# Substitutions in a minibinder against CDP-diacylglycerol pyrophosphatase

The target is CDP-diacylglycerol pyrophosphatase from Gammaproteobacteria.

Target sequence: MKRGTVFKLVGGGLVGLALLGAWQWRGNPDALWQIVSRQCVPNLQQQHTPSPCLAVDLDRGYTLLKDRNGPLQDLLIPVDKITGIEDAALGRDLLPHYFTQAWRHRSVLSDGLKKPIPDAFISVAINSRYGRTQNQLHLHIACLRADIFAVLTQLSSTLNEQWRVLPARLIGHTYSARTLTAADADALDPLVVLRAYVDAQGASMSQYSLLMAPRADGSFVLLTTHLALSELNLGSAEELQDRHCDLMTAR

Starting binder: MKDIKDFIELYRLIRLAKKGKIKDTEKIKKLAKKFQDNEEEINKAVDAARKDMAEKGEDFDDF

Backbone model:
């Protein structure tokens, strides 16, 4: 009996198929959209499970998905096809304020950790067109980096509702910041607030990224950085986040 | 884009540097001086750069 030949063929075939599958999955800019539109939403409607998403909210028009590159990062993803931060549909009355909804679902991180995470450690971010590889809008829910948390704590009293360029770079990149009151975070779309700033710069939303984080007084800080090749900067505010949440483990 | 091969290499190098896979950024800065932040040219080249990196097994980051 040729057991060695059979095992080699079977083993080689399974490895080959796994590599082909992984290679096919890699480099697909629509993979995230396909997960939402072909699995999560149909599964909820037909199978009464949001799998592989953690949740699907059809009434509000978004899903929650655990990031495979965790351990502590989750994504809020529209059910509608929205390419990214530059999509003209953003800010229209029929769409939710995705930053506000992502913040409301921040407990997804505590659930994943099995421990309560202080609100002060949590942030929501969107990358620019150049910082992302998926062409379905996704908001990153994750902890701040410990060094960024410390810097924002130090800078907090200098910030107000006018955008200003921060005096020091973050991760070697130039950031601008403003505050947003809790009432305004509910009433205003942070993406519309950013768009007004971007338009005033004579620039495109496609170059910009956004992070929202809470302040001690219950308001928020908005941070933005944009494409600047001279800074090696693709506009990826997710760089201010830490998927390991060292703020929780370094205590 | 007049020099799309150089842009693809620049984009690749920036993304690898963000992952900590490249420590020497002086080559990247020198290459970056060839390009202005021209959105229309960058948009046309980004999809090509993403496909090139995926074919090389170098882009794992989005989720």
């Amino acid at each position: 009996m040729k057991r060695g030949t059979v095992f080699k063929l079977v083993g080689g075939g399974l490895v080959g198929l796994a590599l082909l599958g992984a290679w096919q999955w890699r480099g697909n800019p629509d993979a995230l959209w396909q997960i939402v539109s072909r699995q999560c939403v149909p599964n909820l409607q037909q199978q009464h499970t949001p799998s592989p998403c953690l949740a699907v909210d059809l009434d509000r028009g978004y899903t929650l998905l655990k990031d495979r590159n965790g351990p502590l990062q989750d994504l809020l993803i529209p059910v509608d096809k929205i390419t990214g931060i530059e999509d003209a549909a953003l800010g229209r009355d029929l769409l939710p304020h995705y930053f506000t909804q992502a913040w409301r679902h921040r407990s997804v991180l505590s659930d994943g950790l099995k421990k309560p995470i202080p609100d002060a450690f949590i942030s929501v971010a969107i990358n620019s067109r150049y910082g992302r590889t998926q062409n379905q809008l996704h908001l990153h829910i994750a902890c701040l980096r410990a060094d960024i948390f410390a810097v924002l704590t130090q800078l907090s009293s200098t910030l107000n509702e006018q955008w200003r360029v921060l005096p020091a770079r973050l991760i070697g990149h130039t950031y601008s910041a403003r505050t947003l009151t809790a009432a305004d975070a509910d009433a205003l779309d942070p993406l519309v607030v950013l768009r007004a700033y971007v338009d005033a710069q004579g620039a495109s939303m496609s170059q910009y990224s956004l992070l929202m984080a809470p302040r001690a007084d219950g308001s928020f800080v908005l941070l933005t950085t944009h494409l600047a090749l001279s800074e090696l900067n693709l506009g990826s505010a997710e760089e201010l986040q830490d998927r390991h949440c060292d703020l929780m483990t370094a205590r | 884009m007049k020099d799309i091969k150089d842009f693809i290499e620049l984009y690749r190098l920036i993304r690898l540097a963000k992952k900590g896979k490249i420590k020497d950024t002086e080559k990247i800065k020198k290459l970056a001086k060839k390009f202005q932040d021209n959105e229309e040219e960058i948009n046309k080249a980004v999809d090509a750069a993403r496909k090139d990196m995926a074919e090389k097994g170098e882009d794992f980051d989005d989720f």

All structures here are computed, and every statement about binding is a prediction from them, not a measurement.

## D62S and F63L

Q: What happens when the binder's tail takes D62S and F63L?

A: The mutant is expected to be a much weaker binder than the starting design, which remains the current lead. Asp62 hydrogen-bonds to target Thr133 and Gln134, while Phe63 rests against target Ala31, Leu32 and Ile35, among others. Ser62 and Leu63 keep none of this, and the binder shifts. Neither substitution is isolated.

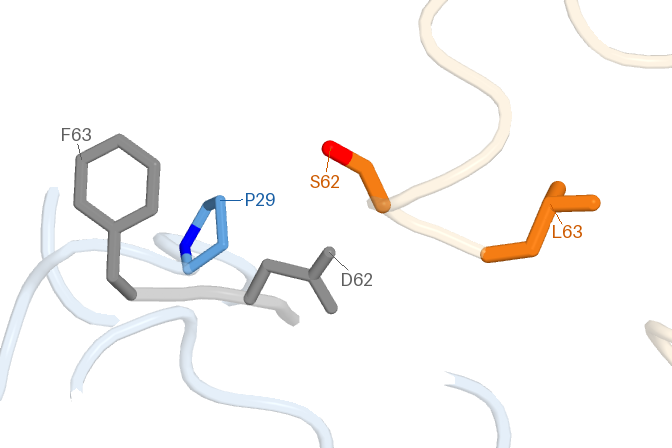
D62S and F63L near target Pro29, with the old binder overlaid on the new pose; old side chains are gray, new ones orange and target residues blue. Throughout, dashed lines are the polar contacts of just the one model drawn; the text counts only contacts that most of the models share.

## F35H and F63L

Q: How does F63L fare alongside F35H?

A: This pair is expected to reduce affinity sharply and is dropped. Loop residue Phe35 only grazes target Leu229, and neither His35 nor Leu63 holds a steady contact. The binder shifts again, casting suspicion on the shared F63L without proving it responsible.

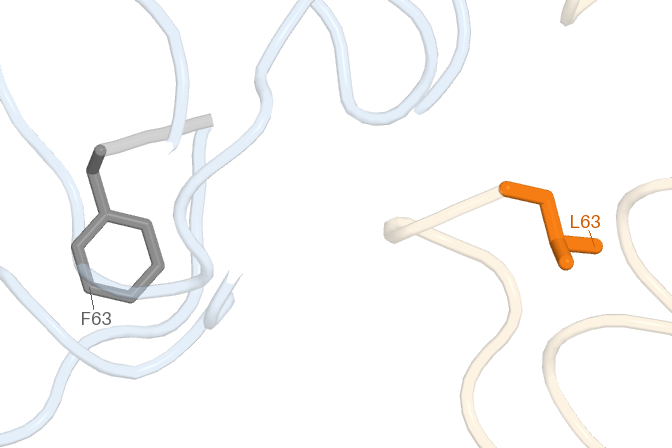
F63L, with the old binder overlaid on the new pose and no target residue close enough to draw.

## A32L and D37P

Q: What do A32L in helix 2 and D37P in the following loop do?

A: Together they are predicted to be deleterious and are not kept. Both new residues touch target Leu229, but proline cannot reproduce Asp37's hydrogen bond to that residue's backbone. Helix 2 also loses contacts with target Leu232.

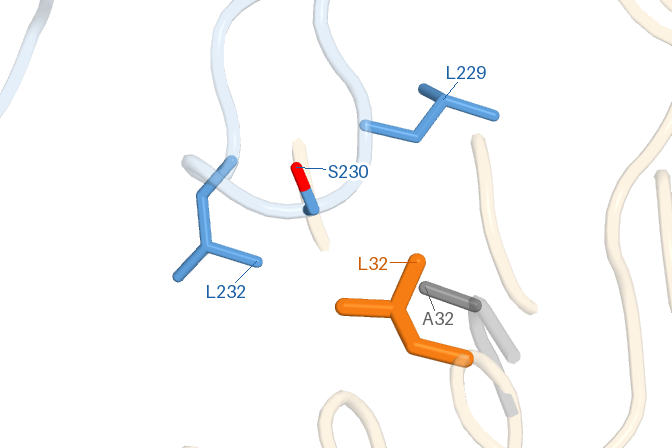
A32L beside target Leu229, Ser230 and Leu232.

## D37E

Q: What does the slightly longer acid of D37E do?

A: It is expected to reduce affinity, so Asp37 stays. Glu37 preserves the bond to target Leu229, leaving no clear local explanation. Farther away, binder Asp61 loses its backbone bond to target Asn69.

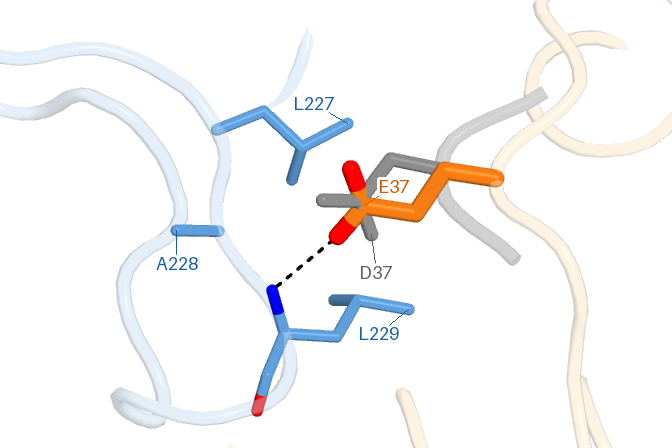
D37E beside target Leu227, Ala228 and Leu229.

## K18E and D37V

Q: What follows from combining K18E in helix 1 with D37V?

A: The combination is predicted to be neutral, and the current lead stands. Hydrogen bonds from Lys18 to target Ser236 and from Asp37 to target Leu229 disappear. New contacts, including a salt bridge from binder Asp61 to target Arg68, may compensate.

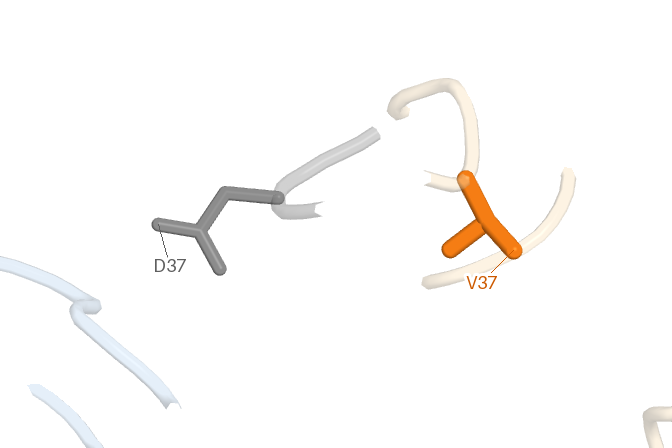
D37V, with the old binder overlaid on the new pose and no target residue close enough to draw.

## N43S

Q: How does N43S in helix 3 affect the design?

A: The mutant is expected to be a stronger binder and becomes the current lead. Ser43 retains Asn43's hydrogen bond to target Arg129 but gives up the one to target Tyr130. Binder Glu39 now bonds to target Tyr130 and Gln207 in place of Ser204, a rearrangement that may explain the gain.

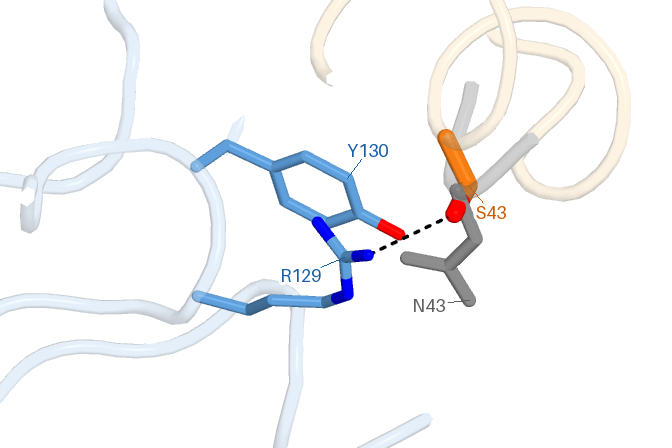
N43S beside target Arg129 and Tyr130.

## I42L

Q: What comes of I42L, an exchange of isomers in helix 3?

A: A weaker binder is expected, so Ile42 stays. Isoleucine reaches target Tyr130, Leu227 and Leu229, whereas leucine reaches only Tyr130. The branching of the side chain apparently matters in this hydrophobic patch.

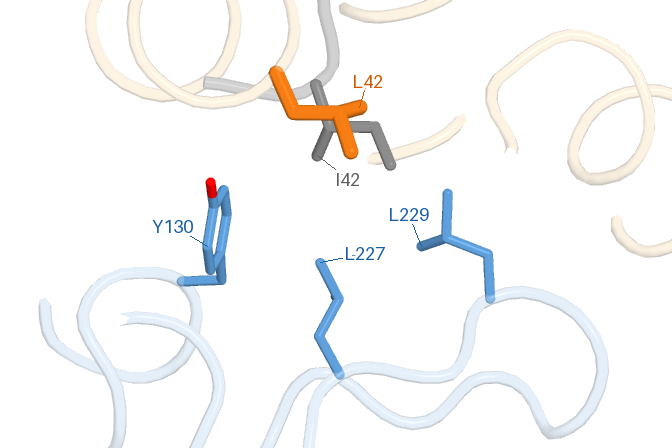
I42L among target Tyr130, Leu227 and Leu229.

## S43Q

Q: How does the longer side chain of S43Q fare?

A: It is predicted to be neutral and is not adopted. Gln43 lies against target Arg129 and Tyr130, and that packing may offset the loss of serine's hydrogen bond to Arg129.

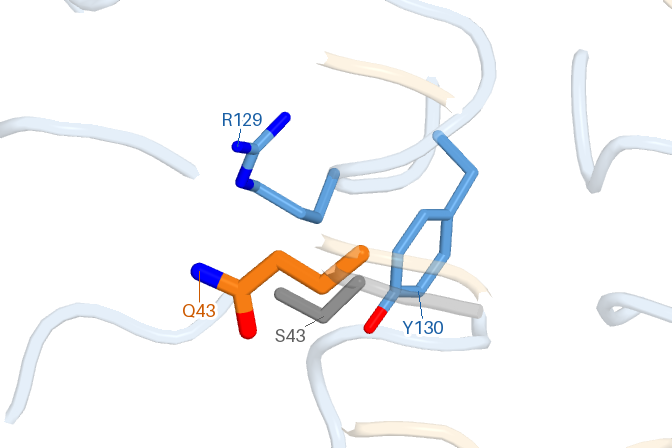
S43Q beside target Arg129 and Tyr130.

## R50K and F63A

Q: What is the effect of R50K in helix 3 with F63A in the tail?

A: The pair is expected to enhance affinity, and both enter the current lead. Lys50 keeps arginine's bonds to the backbone of target Arg129 and Arg132, though not Tyr130. Ala63 leaves phenylalanine's hydrophobic site for target His138, and binder Tyr11 regains a bond to the backbone of target Tyr130. Neither substitution can be credited alone, but Phe63 appears dispensable here.

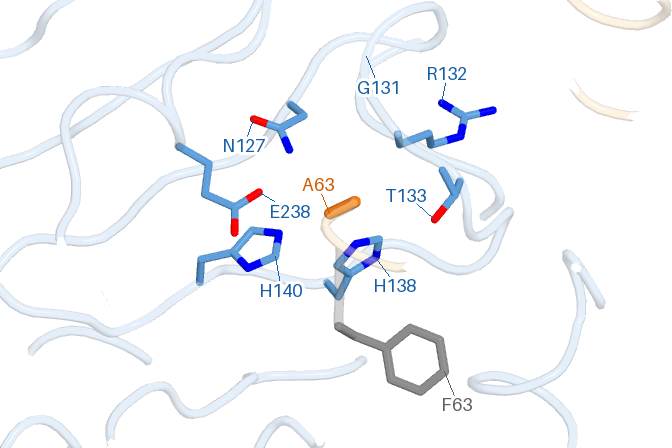
F63A near target Arg132, Thr133, His138 and His140, with the old binder overlaid on the new pose.

## I14G

Q: What does I14G do in helix 1?

A: It is predicted to be strongly deleterious and is discarded. Ile14 nestles against target Leu232 and Leu234, which glycine hardly reaches. Losing this hydrophobic packing is the likely cost, and glycine may also loosen the helix.

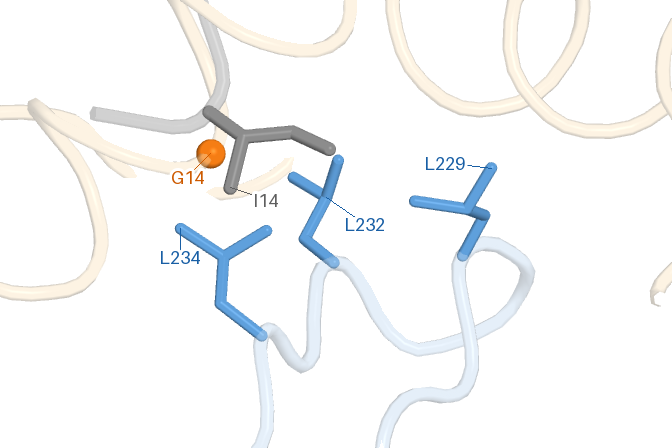
I14G near target Leu229, Leu232 and Leu234.

## S43Y

Q: What happens with an aromatic substitution, S43Y?

A: A much weaker binder is expected, and Ser43 remains. Tyr43 contacts target Tyr130 as serine does and bonds to target Gln207, but binder Glu39 loses its bonds to target Tyr130 and Ser206. The ring plausibly crowds Glu39 out.

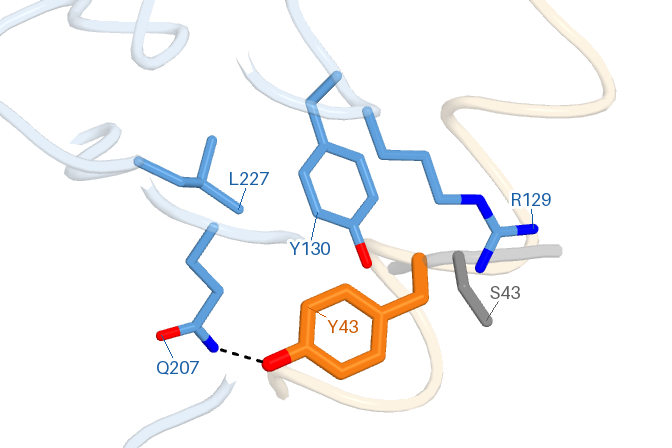
S43Y among target Arg129, Tyr130, Gln207 and Leu227.

## K18E

Q: How does K18E behave alone in the current lead?

A: It is predicted to be beneficial and is carried forward. Glu18 gives up lysine's bond to target Ser236 and sits near the like-charged target Glu239, so its own contacts do not explain the result. New packing of binder Arg15 against target Leu234, and binder Ile42 against target Leu229, may contribute.

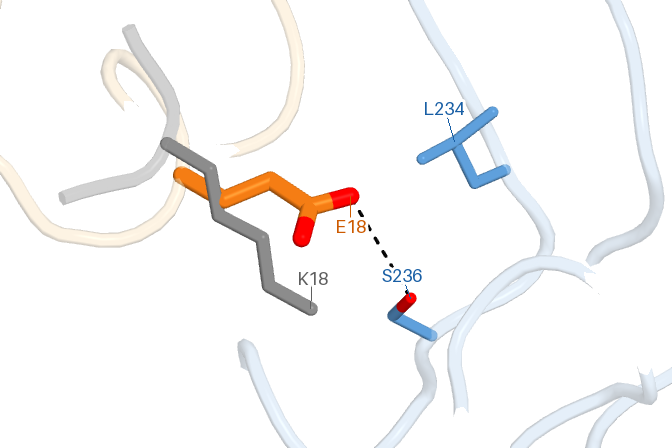
K18E near target Leu234 and Ser236.

## I42E

Q: What results from introducing a charge with I42E?

A: Affinity is expected to fall steeply, so the mutant is set aside. Its placement is too uncertain to describe contacts. Burying a carboxylate where Ile42 meets target Tyr130, Leu227 and Leu229 would probably be costly.

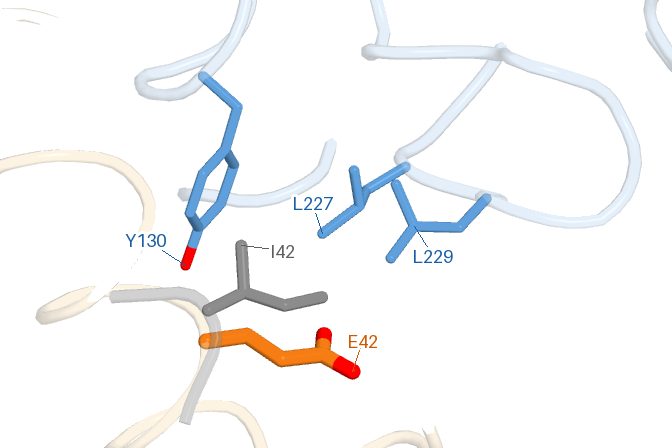
I42E with target Tyr130, Leu227 and Leu229.

## E39Q

Q: What does E39Q, acid to amide, do in helix 3?

A: The mutant is expected to be a far weaker binder, and Glu39 stays. Glutamate hydrogen-bonds to target Tyr130, Ser206 and Gln207, while glutamine merely touches target Leu227. This cluster of donors seems to suit a charged acceptor.

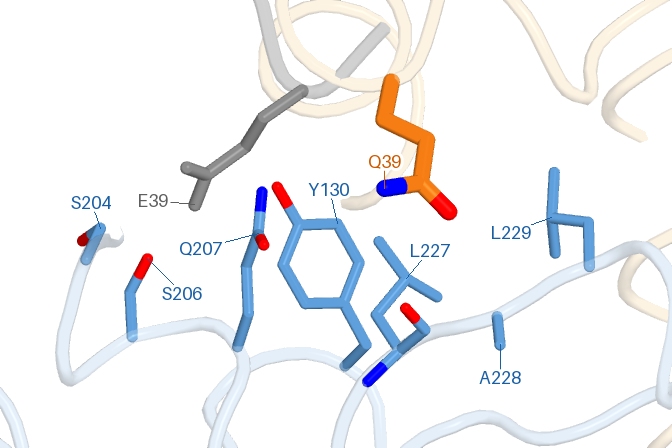
E39Q near target Tyr130, Ser206, Gln207 and Leu227.

## K50Q

Q: How does the uncharged K50Q compare?

A: It is expected to reduce affinity and is not kept. Gln50 still bonds to the backbone of target Arg132 but loses target Arg129. Lysine's ammonium group probably suits these backbone carbonyls better, despite the nearby positive charge.

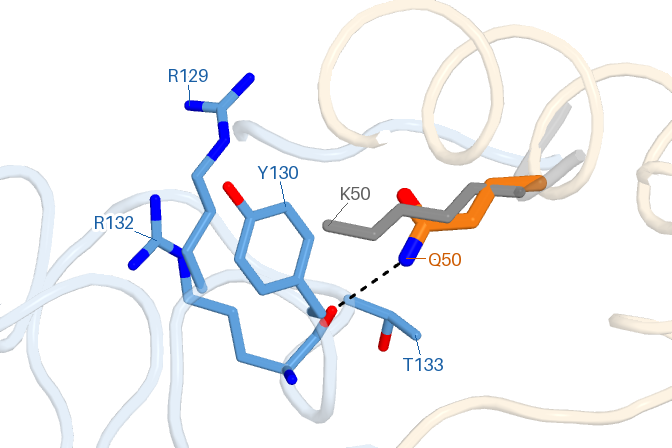
K50Q near target Arg129, Tyr130, Arg132 and Thr133.

## V46W

Q: What follows from enlarging a helix 3 residue with V46W?

A: The substitution is predicted to be highly deleterious, leaving the current lead unchanged. Val46 sits against target Tyr130, and tryptophan also reaches target Arg129. However, binder Asp47 loses its salt bridge to Arg129 and binder Tyr11 its bond to Tyr130, suggesting that the bulk disturbs its neighbors.

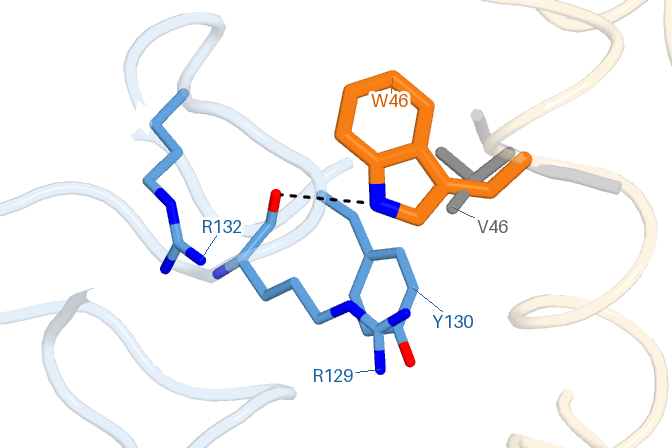
V46W beside target Arg129, Tyr130 and Arg132.

## The final design

The best design carries K18E, N43S, R50K and F63A. It is expected to be a much stronger binder than the starting design, and its interface is modeled with confidence.

Final binder: MKDIKDFIELYRLIRLAEKGKIKDTEKIKKLAKKFQDNEEEISKAVDAAKKDMAEKGEDFDDA

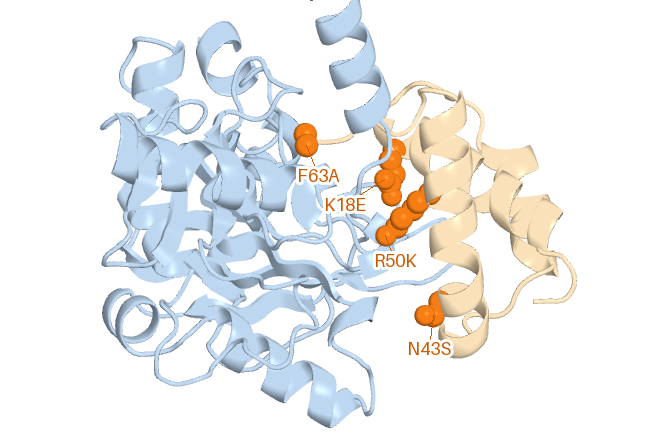
The final complex, with the target pale blue, the binder pale orange and side chains that differ from the start as orange spheres.

## What the predictions favor

This target appears to want closely fitted hydrophobic side chains: Ile14 against target Leu232 and Leu234, Ile42 against target Tyr130, Leu227 and Leu229, and compact Val46 against Tyr130.

Among polar residues, the predictions favor Glu39 for target Tyr130, Ser206 and Gln207, and Lys50 for the backbone of target Arg129 and Arg132. Asp37 is preferred over glutamate beside target Leu229. Position 43 accepts serine or glutamine, and Glu18 is favored for unclear reasons. Binder Tyr11 and Asp47 also make polar contacts but are never varied.

The predictions argue against glycine at 14, leucine or an acid at 42, amides at 39 or 50, and large rings at 43 or 46. At position 63, alanine fares well and leucine poorly, but each is seen only alongside another substitution.